# Variants of a nanobody against 1,4-dihydroxy-2-naphthoyl-CoA hydrolase

The target is 1,4-dihydroxy-2-naphthoyl-CoA hydrolase from Oscillatoriales.

Target sequence: MTDLGYIYKRTIRFQDTDAAGVVYFANILAICHEAYEASLNQAGINLKSFFVNPDFAIPIVHASVDFRFPLFCGDQILIELNSEIINENSFKIQYEIGLDNSNQLIAEAITKHICINPKTRQRQPLPSAIIHWLEKA

Starting nanobody (VHH), numbered sequentially along the chain: EVQLVESGGGLVQPGGSLTLSCAASGFSVSRYNMAWYRQAPGKKRELVAGIYRNGSTRYMDSVKGRFTISRDNAKNSVYLQMNSLRAEDTAVYYCAASKLFYSDNKYWGQGTLVTVSS

Here is the predicted structure of the unmutated complex.
Amino acid sequence: MTDLGYIYKRTIRFQDTDAAGVVYFANILAICHEAYEASLNQAGINLKSFFVNPDFAIPIVHASVDFRFPLFCGDQILIELNSEIINENSFKIQYEIGLDNSNQLIAEAITKHICINPKTRQRQPLPSAIIHWLEKA
Amino acid sequence: EVQLVESGGGLVQPGGSLTLSCAASGFSVSRYNMAWYRQAPGKKRELVAGIYRNGSTRYMDSVKGRFTISRDNAKNSVYLQMNSLRAEDTAVYYCAASKLFYSDNKYWGQGTLVTVSS
């Protein structure tokens, strides 16, 4: 079982909210991506070289969000990440978003990622550093 | 088969202490978020304390400073040290495990009764 075991704490900002005063649905994915970036950084992966790498690219090919309750500016949230290797070229991350000090699930998200060669755009095996990050043993 | 077995409940006077234990089998406690919940008669089951896979902990406000959750990976067990017990702590205490803390998909133990009474 592959397990990131990461908890990302974040305060909802004014800029995350829309004209109705709640977090706009697309911003949930951006906030989840912050948690993904933080997990990579915690594992020692340099984000500048990761996102602009001549040897590999790991684009998101699927994203989904299920909303249960609204979020407002100033809300303290926790995002828990759990990962699963799908095959030699791909993985998914599950996100659960909840309020700090609450049992209430606010939203959940999934992203699926594939590793490709940036020049040829063909699928290729996940780099060893990424496998290590996913296995975190 | 996944099992969680609680022990250590009993009758204790106000101000007393108890240690609850939760022995897990069929999985490693290091791979799951572990938690203690309690349910008093006529009340909803409520979170008491949790320990995430990464070792971070959380507590309900009324038990902060009195209760401590801990995990022993070698014994595949989770503990709840309860100090300065009060009558309102009387409840059946349940151990729970889940892959994601907020998930409704949890494994539950059978519960152990804690009674705080003079």
């Amino acid at each position: 079982m592959t397990d990131l075991g990461y908890i990302y704490k974040r305060t909802i900002r004014f800029q995350d909210t829309d004209a109705a005063g709640v977090v706009y649905f697309a911003n949930i994915l951006a906030i989840c991506h912050e948690a993904y970036e933080a997990s990579l950084n915690q594992a020692g992966i340099n984000l500048k070289s990761f996102f602009v790498n001549p040897d590999f690219a790991i684009p998101i090919v699927h994203a989904s969000v299920d909303f249960r309750f609204p979020l407002f500016c100033g809300d303290q949230i926790l995002i828990e990440l759990n990962s699963e290797i799908i095959n030699e070229n791909s993985f998914k991350i599950q996100y659960e978003i909840g309020l700090d000090n609450s049992n209430q699930l606010i939203a959940e998200a999934i992203t699926k990622h594939i590793c490709i060669n940036p020049k040829t755009r063909q699928r290729q095996p996940l780099p060893s550093a990424i496998i290590h990050w996913l296995e975190k043993a | 088969e996944v099992q969680l077995v609680e022990s250590g409940g009993g009758l204790v006077q106000p101000g007393g202490s108890l240690t609850l234990s939760c022995a897990a089998s069929g999985f490693s406690v290091s791979r799951y978020n572990m938690a203690w919940y309690r349910q008093a008669p006529g009340k909803k089951r409520e979170l008491v304390a949790g320990i995430y896979r990464n070792g971070s902990t959380r507590y309900m406000d009324s038990v902060k400073g009195r209760f401590t959750i801990s995990r022993d990976n070698a014994k595949n067990s989770v503990y709840l040290q309860m100090n300065s017990l009060r009558a309102e702590d009387t409840a059946v205490y349940y151990c729970a495990a889940s892959k994601l803390f907020y998930s409704d998909n949890k494994y539950w133990g059978q519960g152990t009764l804690v009674t705080v009474s003079s």

All structures, and every gain, loss or lack of effect described here, are computed rather than measured.

## L100M

Replacing L100 in the binder's CDR3 with methionine is predicted to be helpful. Leucine rests against target strand residues E80, N82 and E96. Methionine keeps these contacts and also reaches L81, Q94 and Y95, which suggests that a longer, unbranched side chain fits this surface more closely. Elsewhere, binder Y52 gains contact with target L78, and framework residue K64 forms a hydrogen bond to the backbone of target N101. This variant becomes the parent sequence, on which further changes are made.

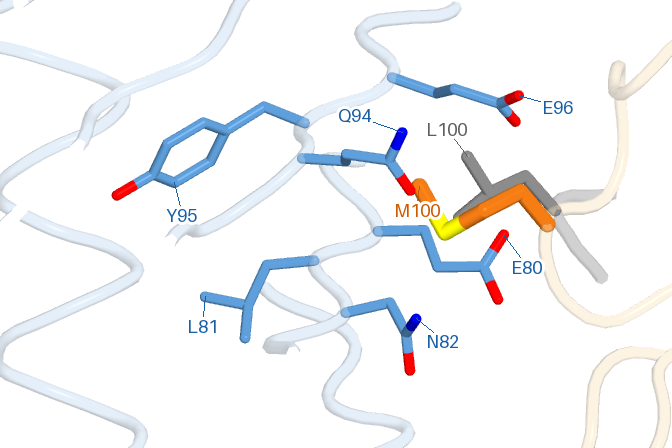
L100M beside target E80, L81, N82, Q94, Y95 and E96, with the old side chain in gray, the new one in orange and target residues in blue. Here and below, any dashes link polar atoms that lie close in one sampled model; some don't hold up in repeat predictions, and the text doesn't count them.

## Y102L

Computed binding goes down sharply when CDR3 residue Y102 becomes leucine. The tyrosine lies against target E96, N103 and L105, with hydrogen bonds from its backbone to E96 and from its side chain to the N103 backbone. The variant cannot be placed reliably on the target, so its contacts are unknown. Leucine is shorter and has no polar tip, and probably cannot span the gap from strand to loop. The parent sequence keeps Y102.

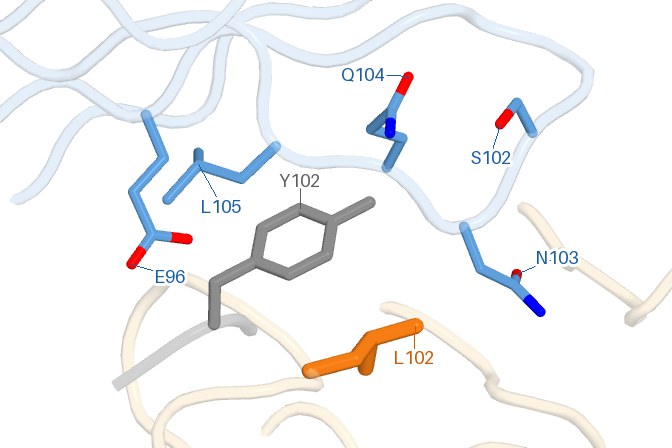
Y102L laid onto the pose of the parent sequence, with target E96, S102, N103, Q104 and L105.

## R58L

With leucine in place of R58 in CDR2, computed binding goes up. Arginine donates hydrogen bonds to the target backbone at L99 and S102, whereas leucine nestles against loop residues N101, S102 and N103. Binder S56 also gains a hydrogen bond to target K9. A compact side chain may suit this polar loop because arginine's bonds compete with water and require a flexible chain to be held still. R58L joins L100M in the parent sequence.

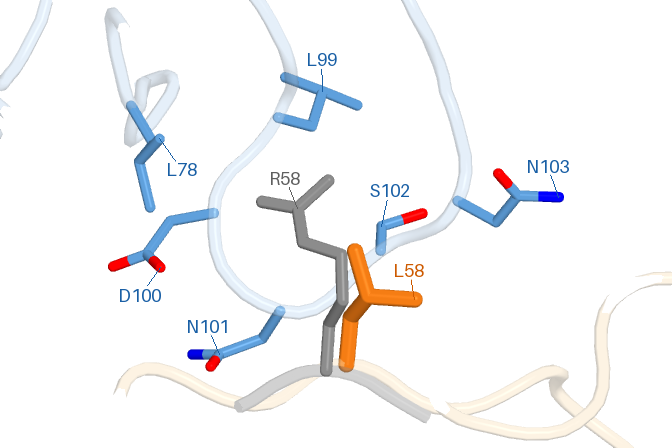
R58L with target L78 and the stretch from L99 to N103.

## F101M

The CDR3 change F101M is predicted to be helpful. Both residues use their backbone to hydrogen-bond with target E80 and E96, so the direct contacts do not explain the gain.

The differences lie at the target loop. The backbones of binder L47 and Y59 gain hydrogen bonds to target N103, and binder Y102 bonds to the backbone of N103 instead of Q104. The more flexible methionine may let the binder settle differently against this loop. F101M is carried forward.

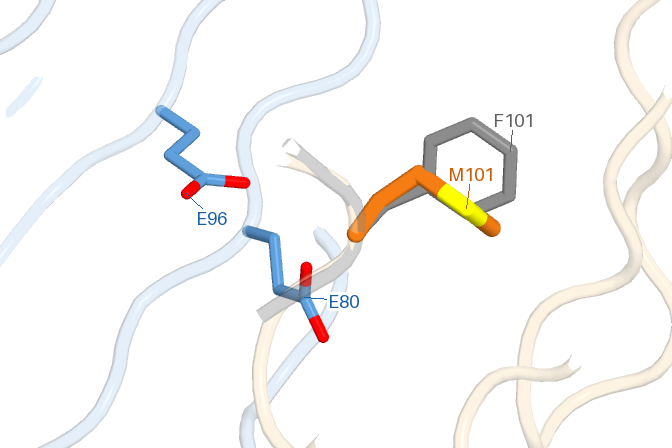
F101M next to target E80 and E96.

## Y102K

Lysine at binder position 102 is predicted to be harmful. It preserves the backbone bond to target E96 and the contacts with N103 and L105. However, its side chain leaves E96, touches G98 and Q104, and bonds to the backbone of S102 rather than N103. Hydrogen bonds also disappear between binder L47 and target N103, binder R53 and target L4, and binder S56 and target K9.

Lysine appears long enough to reach the loop but is an imperfect substitute for a flat ring with a hydroxyl. The change is not kept.

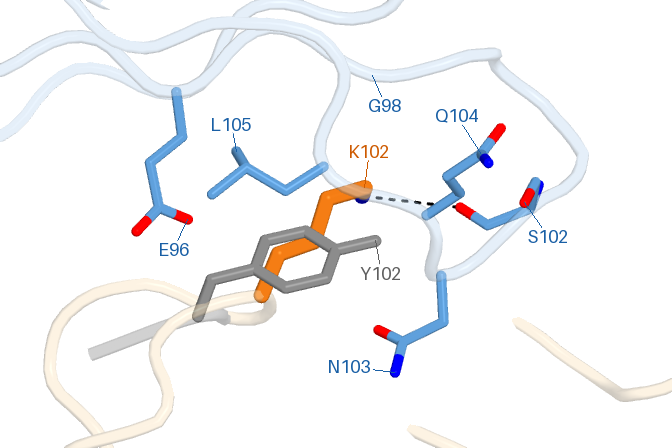
Y102K among target E96, G98, S102, N103, Q104 and L105.

## Y59S

Computed binding stays about level when Y59 in CDR2 becomes serine. The backbone-to-backbone hydrogen bond with target N103 persists, and another forms with N101. This position engages the target through its main chain, which probably explains why the ring is dispensable. The parent sequence retains Y59.

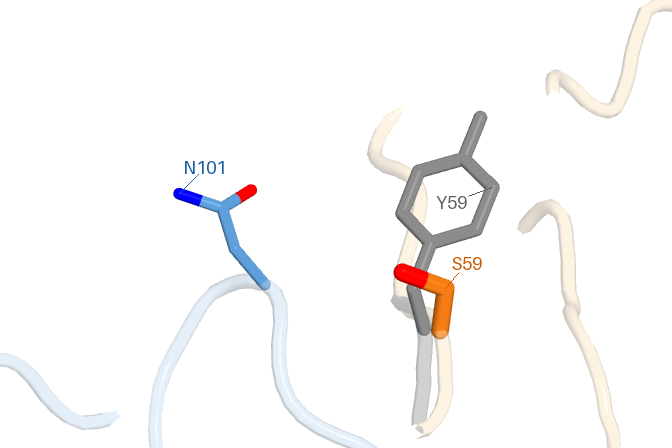
Y59S near target N101.

## R31K

In CDR1, R31K is predicted to be harmless. Arginine has no persistent contact with the target, while lysine touches target M1. Chain ends are often mobile, so a contact there may be worth little. The change is not adopted.

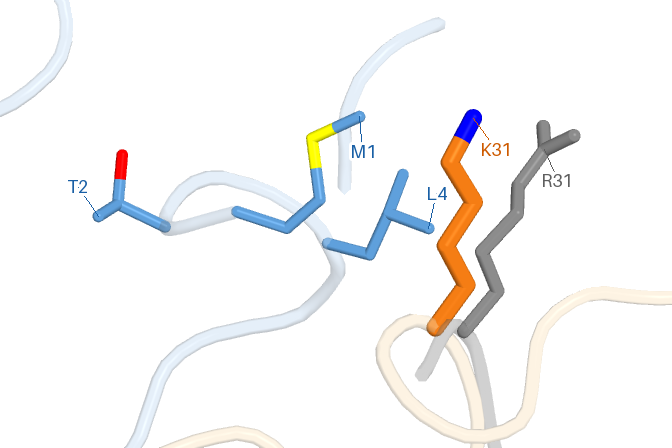
R31K with target M1, T2 and L4.

## R53K

Exchanging R53 in CDR2 for lysine leaves computed binding essentially unchanged. Arginine lies against target L4 and G5 and hydrogen-bonds to the L4 backbone. Lysine keeps only the packing against L4 but forms a salt bridge with target E80, and binder R31 also comes into contact with L4. These gains and losses may cancel, or each may be small. R53 stays in the parent sequence.

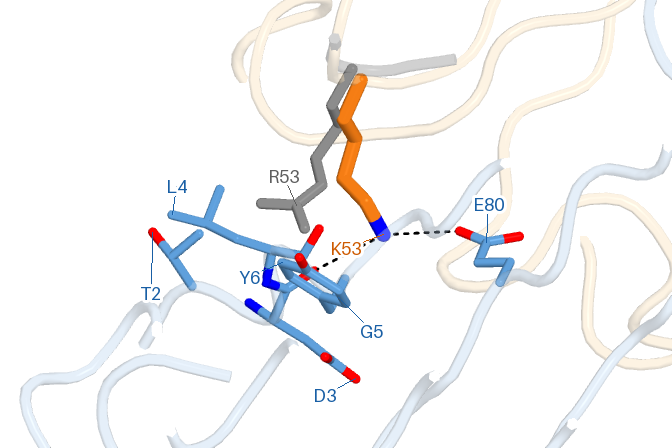
R53K alongside target residues T2 to Y6 and E80.

## M100Y

Tyrosine at binder position 100 is predicted to be very harmful. Methionine lies across the target strands at E80 to N82 and Q94 to E96, and the variant yields no dependable model of the complex to compare with it. A plausible reading is that a broad, rigid ring cannot fit where the slender methionine does. M100 is retained.

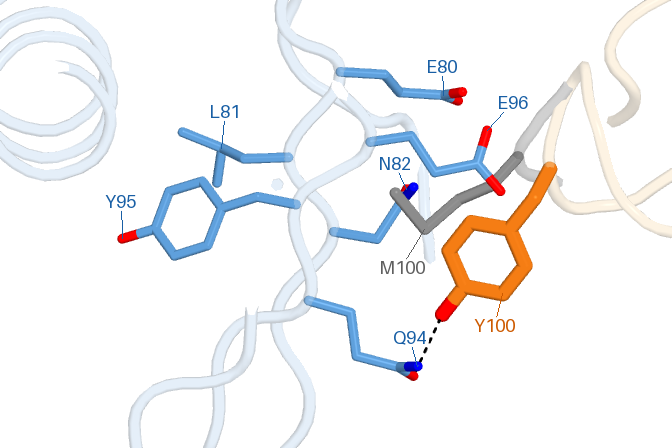
M100Y with target E80, L81, N82, Q94, Y95 and E96.

## Y52L

Computed binding goes down steeply with leucine in place of Y52 in CDR2. Tyrosine covers target strand residues I7, L78 and E80, whereas leucine reaches only I7. Binder M100 also loses its contact with target Q94. The smaller side chain may leave this patch poorly covered, although the change removes both the ring and the hydroxyl and does not separate their roles. The parent sequence is unchanged.

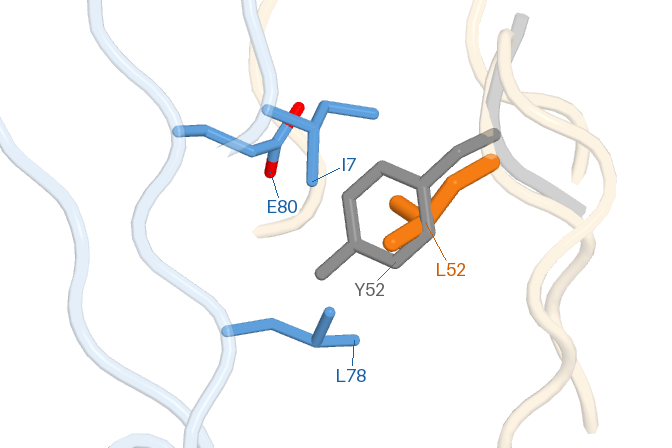
Y52L beside target I7, L78 and E80.

## Y52F

Phenylalanine at the same binder position is predicted to be strongly harmful. Its ring still touches target I7, L78 and E80, although the neighbouring binder residue R53 loses its hydrogen bond and packing with target L4.

The contacts at position 52 do not explain so large a drop. Both leucine and phenylalanine lack the tyrosine hydroxyl, which suggests that this group matters, even though no hydrogen-bond partner on the target is evident. Y52 is kept.

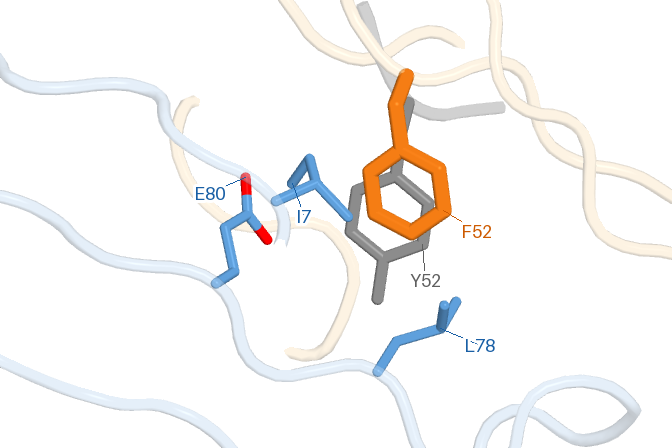
Y52F beside target I7, L78 and E80.

## R53A

Trimming binder R53 to alanine is predicted to be harmless. Alanine still touches target L4 but gives up the G5 contact and the hydrogen bond to the L4 backbone. The bond from binder S56 to target K9 is lost as well.

Together with R53K, this suggests that position 53 needs neither length nor positive charge. It also implies that losing the same bonds to L4 and K9 is not the main cost of Y102K. The change is not carried forward.

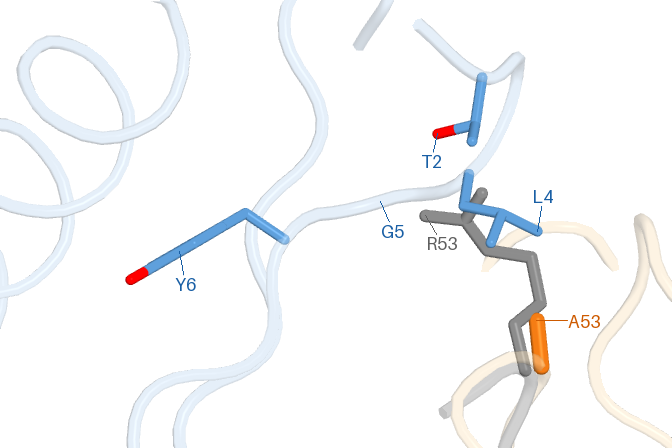
R53A with target T2, L4, G5 and Y6.

## Y102E

With glutamate at binder position 102, computed binding goes down by a wide margin. The variant has no trustworthy placement, so the fate of tyrosine's contacts with target E96, N103 and L105 cannot be seen. Glutamate lacks the ring and would bring a negative charge close to E96. Repulsion may contribute, but leucine and lysine also fare worse than tyrosine, so its shape and reach probably matter too. Y102 remains.

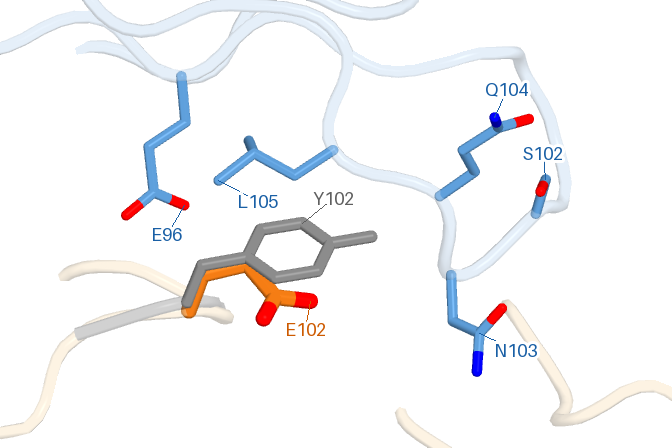
Y102E with target E96, S102, N103, Q104 and L105.

## K99Y

The CDR3 change K99Y has a neutral predicted effect. Lysine only grazes target E80, and tyrosine leans against target L4 instead. Neither interaction appears to contribute much, despite the opposite charges of lysine and E80. The parent sequence keeps K99.

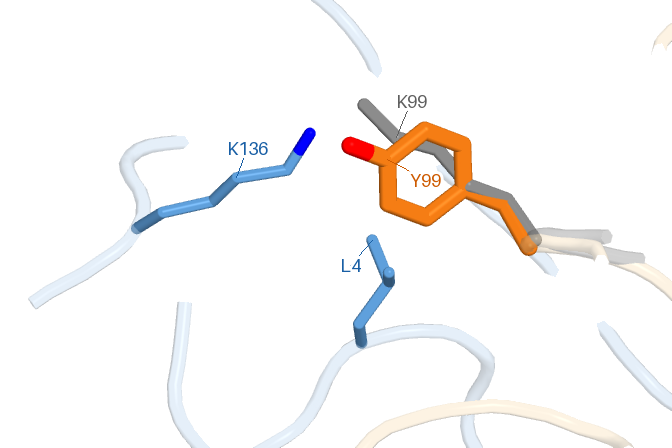
K99Y near target L4 and K136.

## S56T

Computed binding holds steady when S56 in CDR2 becomes threonine. Serine's hydrogen bond to target K9 gives way to a contact with target L78, plausibly through the added methyl group. Binder R53 also loses its hydrogen bond and packing with target L4. Those same losses accompany Y52F, so their tolerance here points further toward the missing hydroxyl as the cause in that variant. S56T is not adopted.

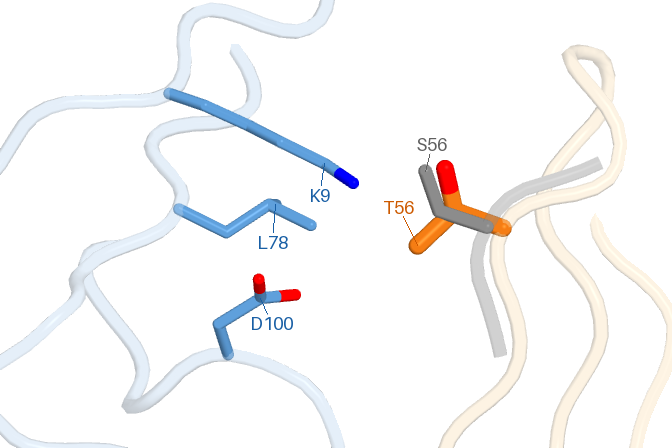
S56T with target K9, L78 and D100.

## M100V

Valine at binder position 100 is predicted to be highly harmful. No reliable bound arrangement emerges for this variant. Valine is short and branches next to the backbone, so it probably cannot follow methionine across target E80 to N82 and Q94 to E96. With the leucine and tyrosine results, this suggests a need for length and flexibility beyond hydrophobicity alone. The parent sequence keeps M100.

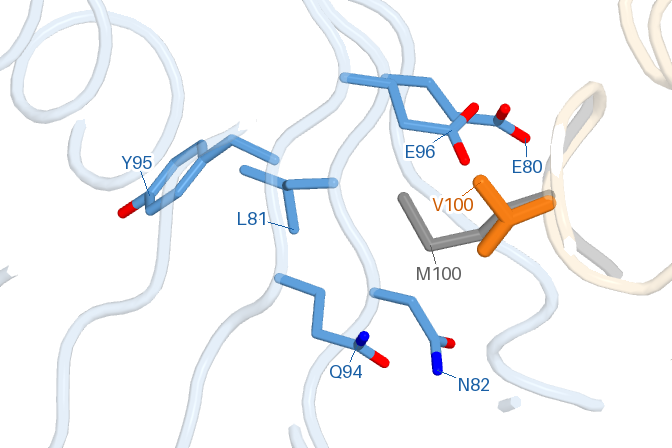
M100V laid onto the pose of the parent sequence, with target E80, L81, N82, Q94, Y95 and E96.

## R58L/L100M/F101M

The best design overall carries R58L/L100M/F101M. Its computed binding is far above that of the starting nanobody, and its interface is predicted with moderate confidence.

Final sequence: EVQLVESGGGLVQPGGSLTLSCAASGFSVSRYNMAWYRQAPGKKRELVAGIYRNGSTLYMDSVKGRFTISRDNAKNSVYLQMNSLRAEDTAVYYCAASKMMYSDNKYWGQGTLVTVSS

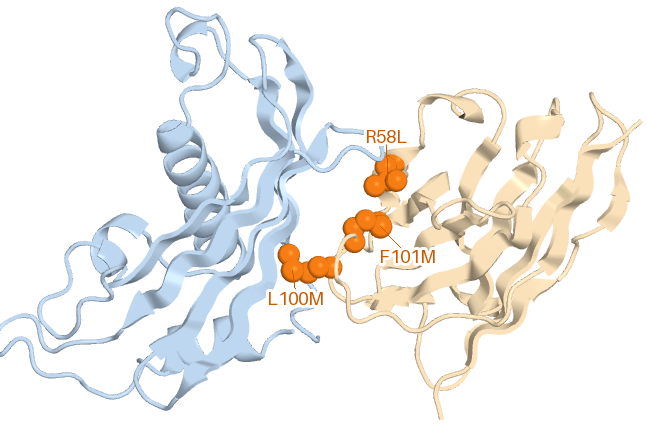
The whole final complex, with the target in pale blue, the binder in pale orange and the R58L/L100M/F101M side chains as orange spheres.

## What the predictions favor

The predictions favor a binder that covers the target strands around I7, L78 to N82 and Q94 to E96, together with the N101 to L105 loop. Binder positions 52, 100 and 102 appear to carry this interface. Position 52 favors tyrosine, hydroxyl included. Position 100 favors the long, unbranched methionine, and position 102 favors a tyrosine that links target E96 to the loop. Leucine is preferred to arginine at binder position 58, where it fits against the loop, and methionine to phenylalanine at 101, where the backbone makes the contacts.

Binder positions 31, 53, 56, 59 and 99 tolerate the changes tried, and new contacts with the target's N-terminal residues bring no clear predicted benefit. The changes to avoid are a branched or bulky aromatic side chain at 100, leucine or phenylalanine at 52, and leucine or a charged residue, especially glutamate, at 102.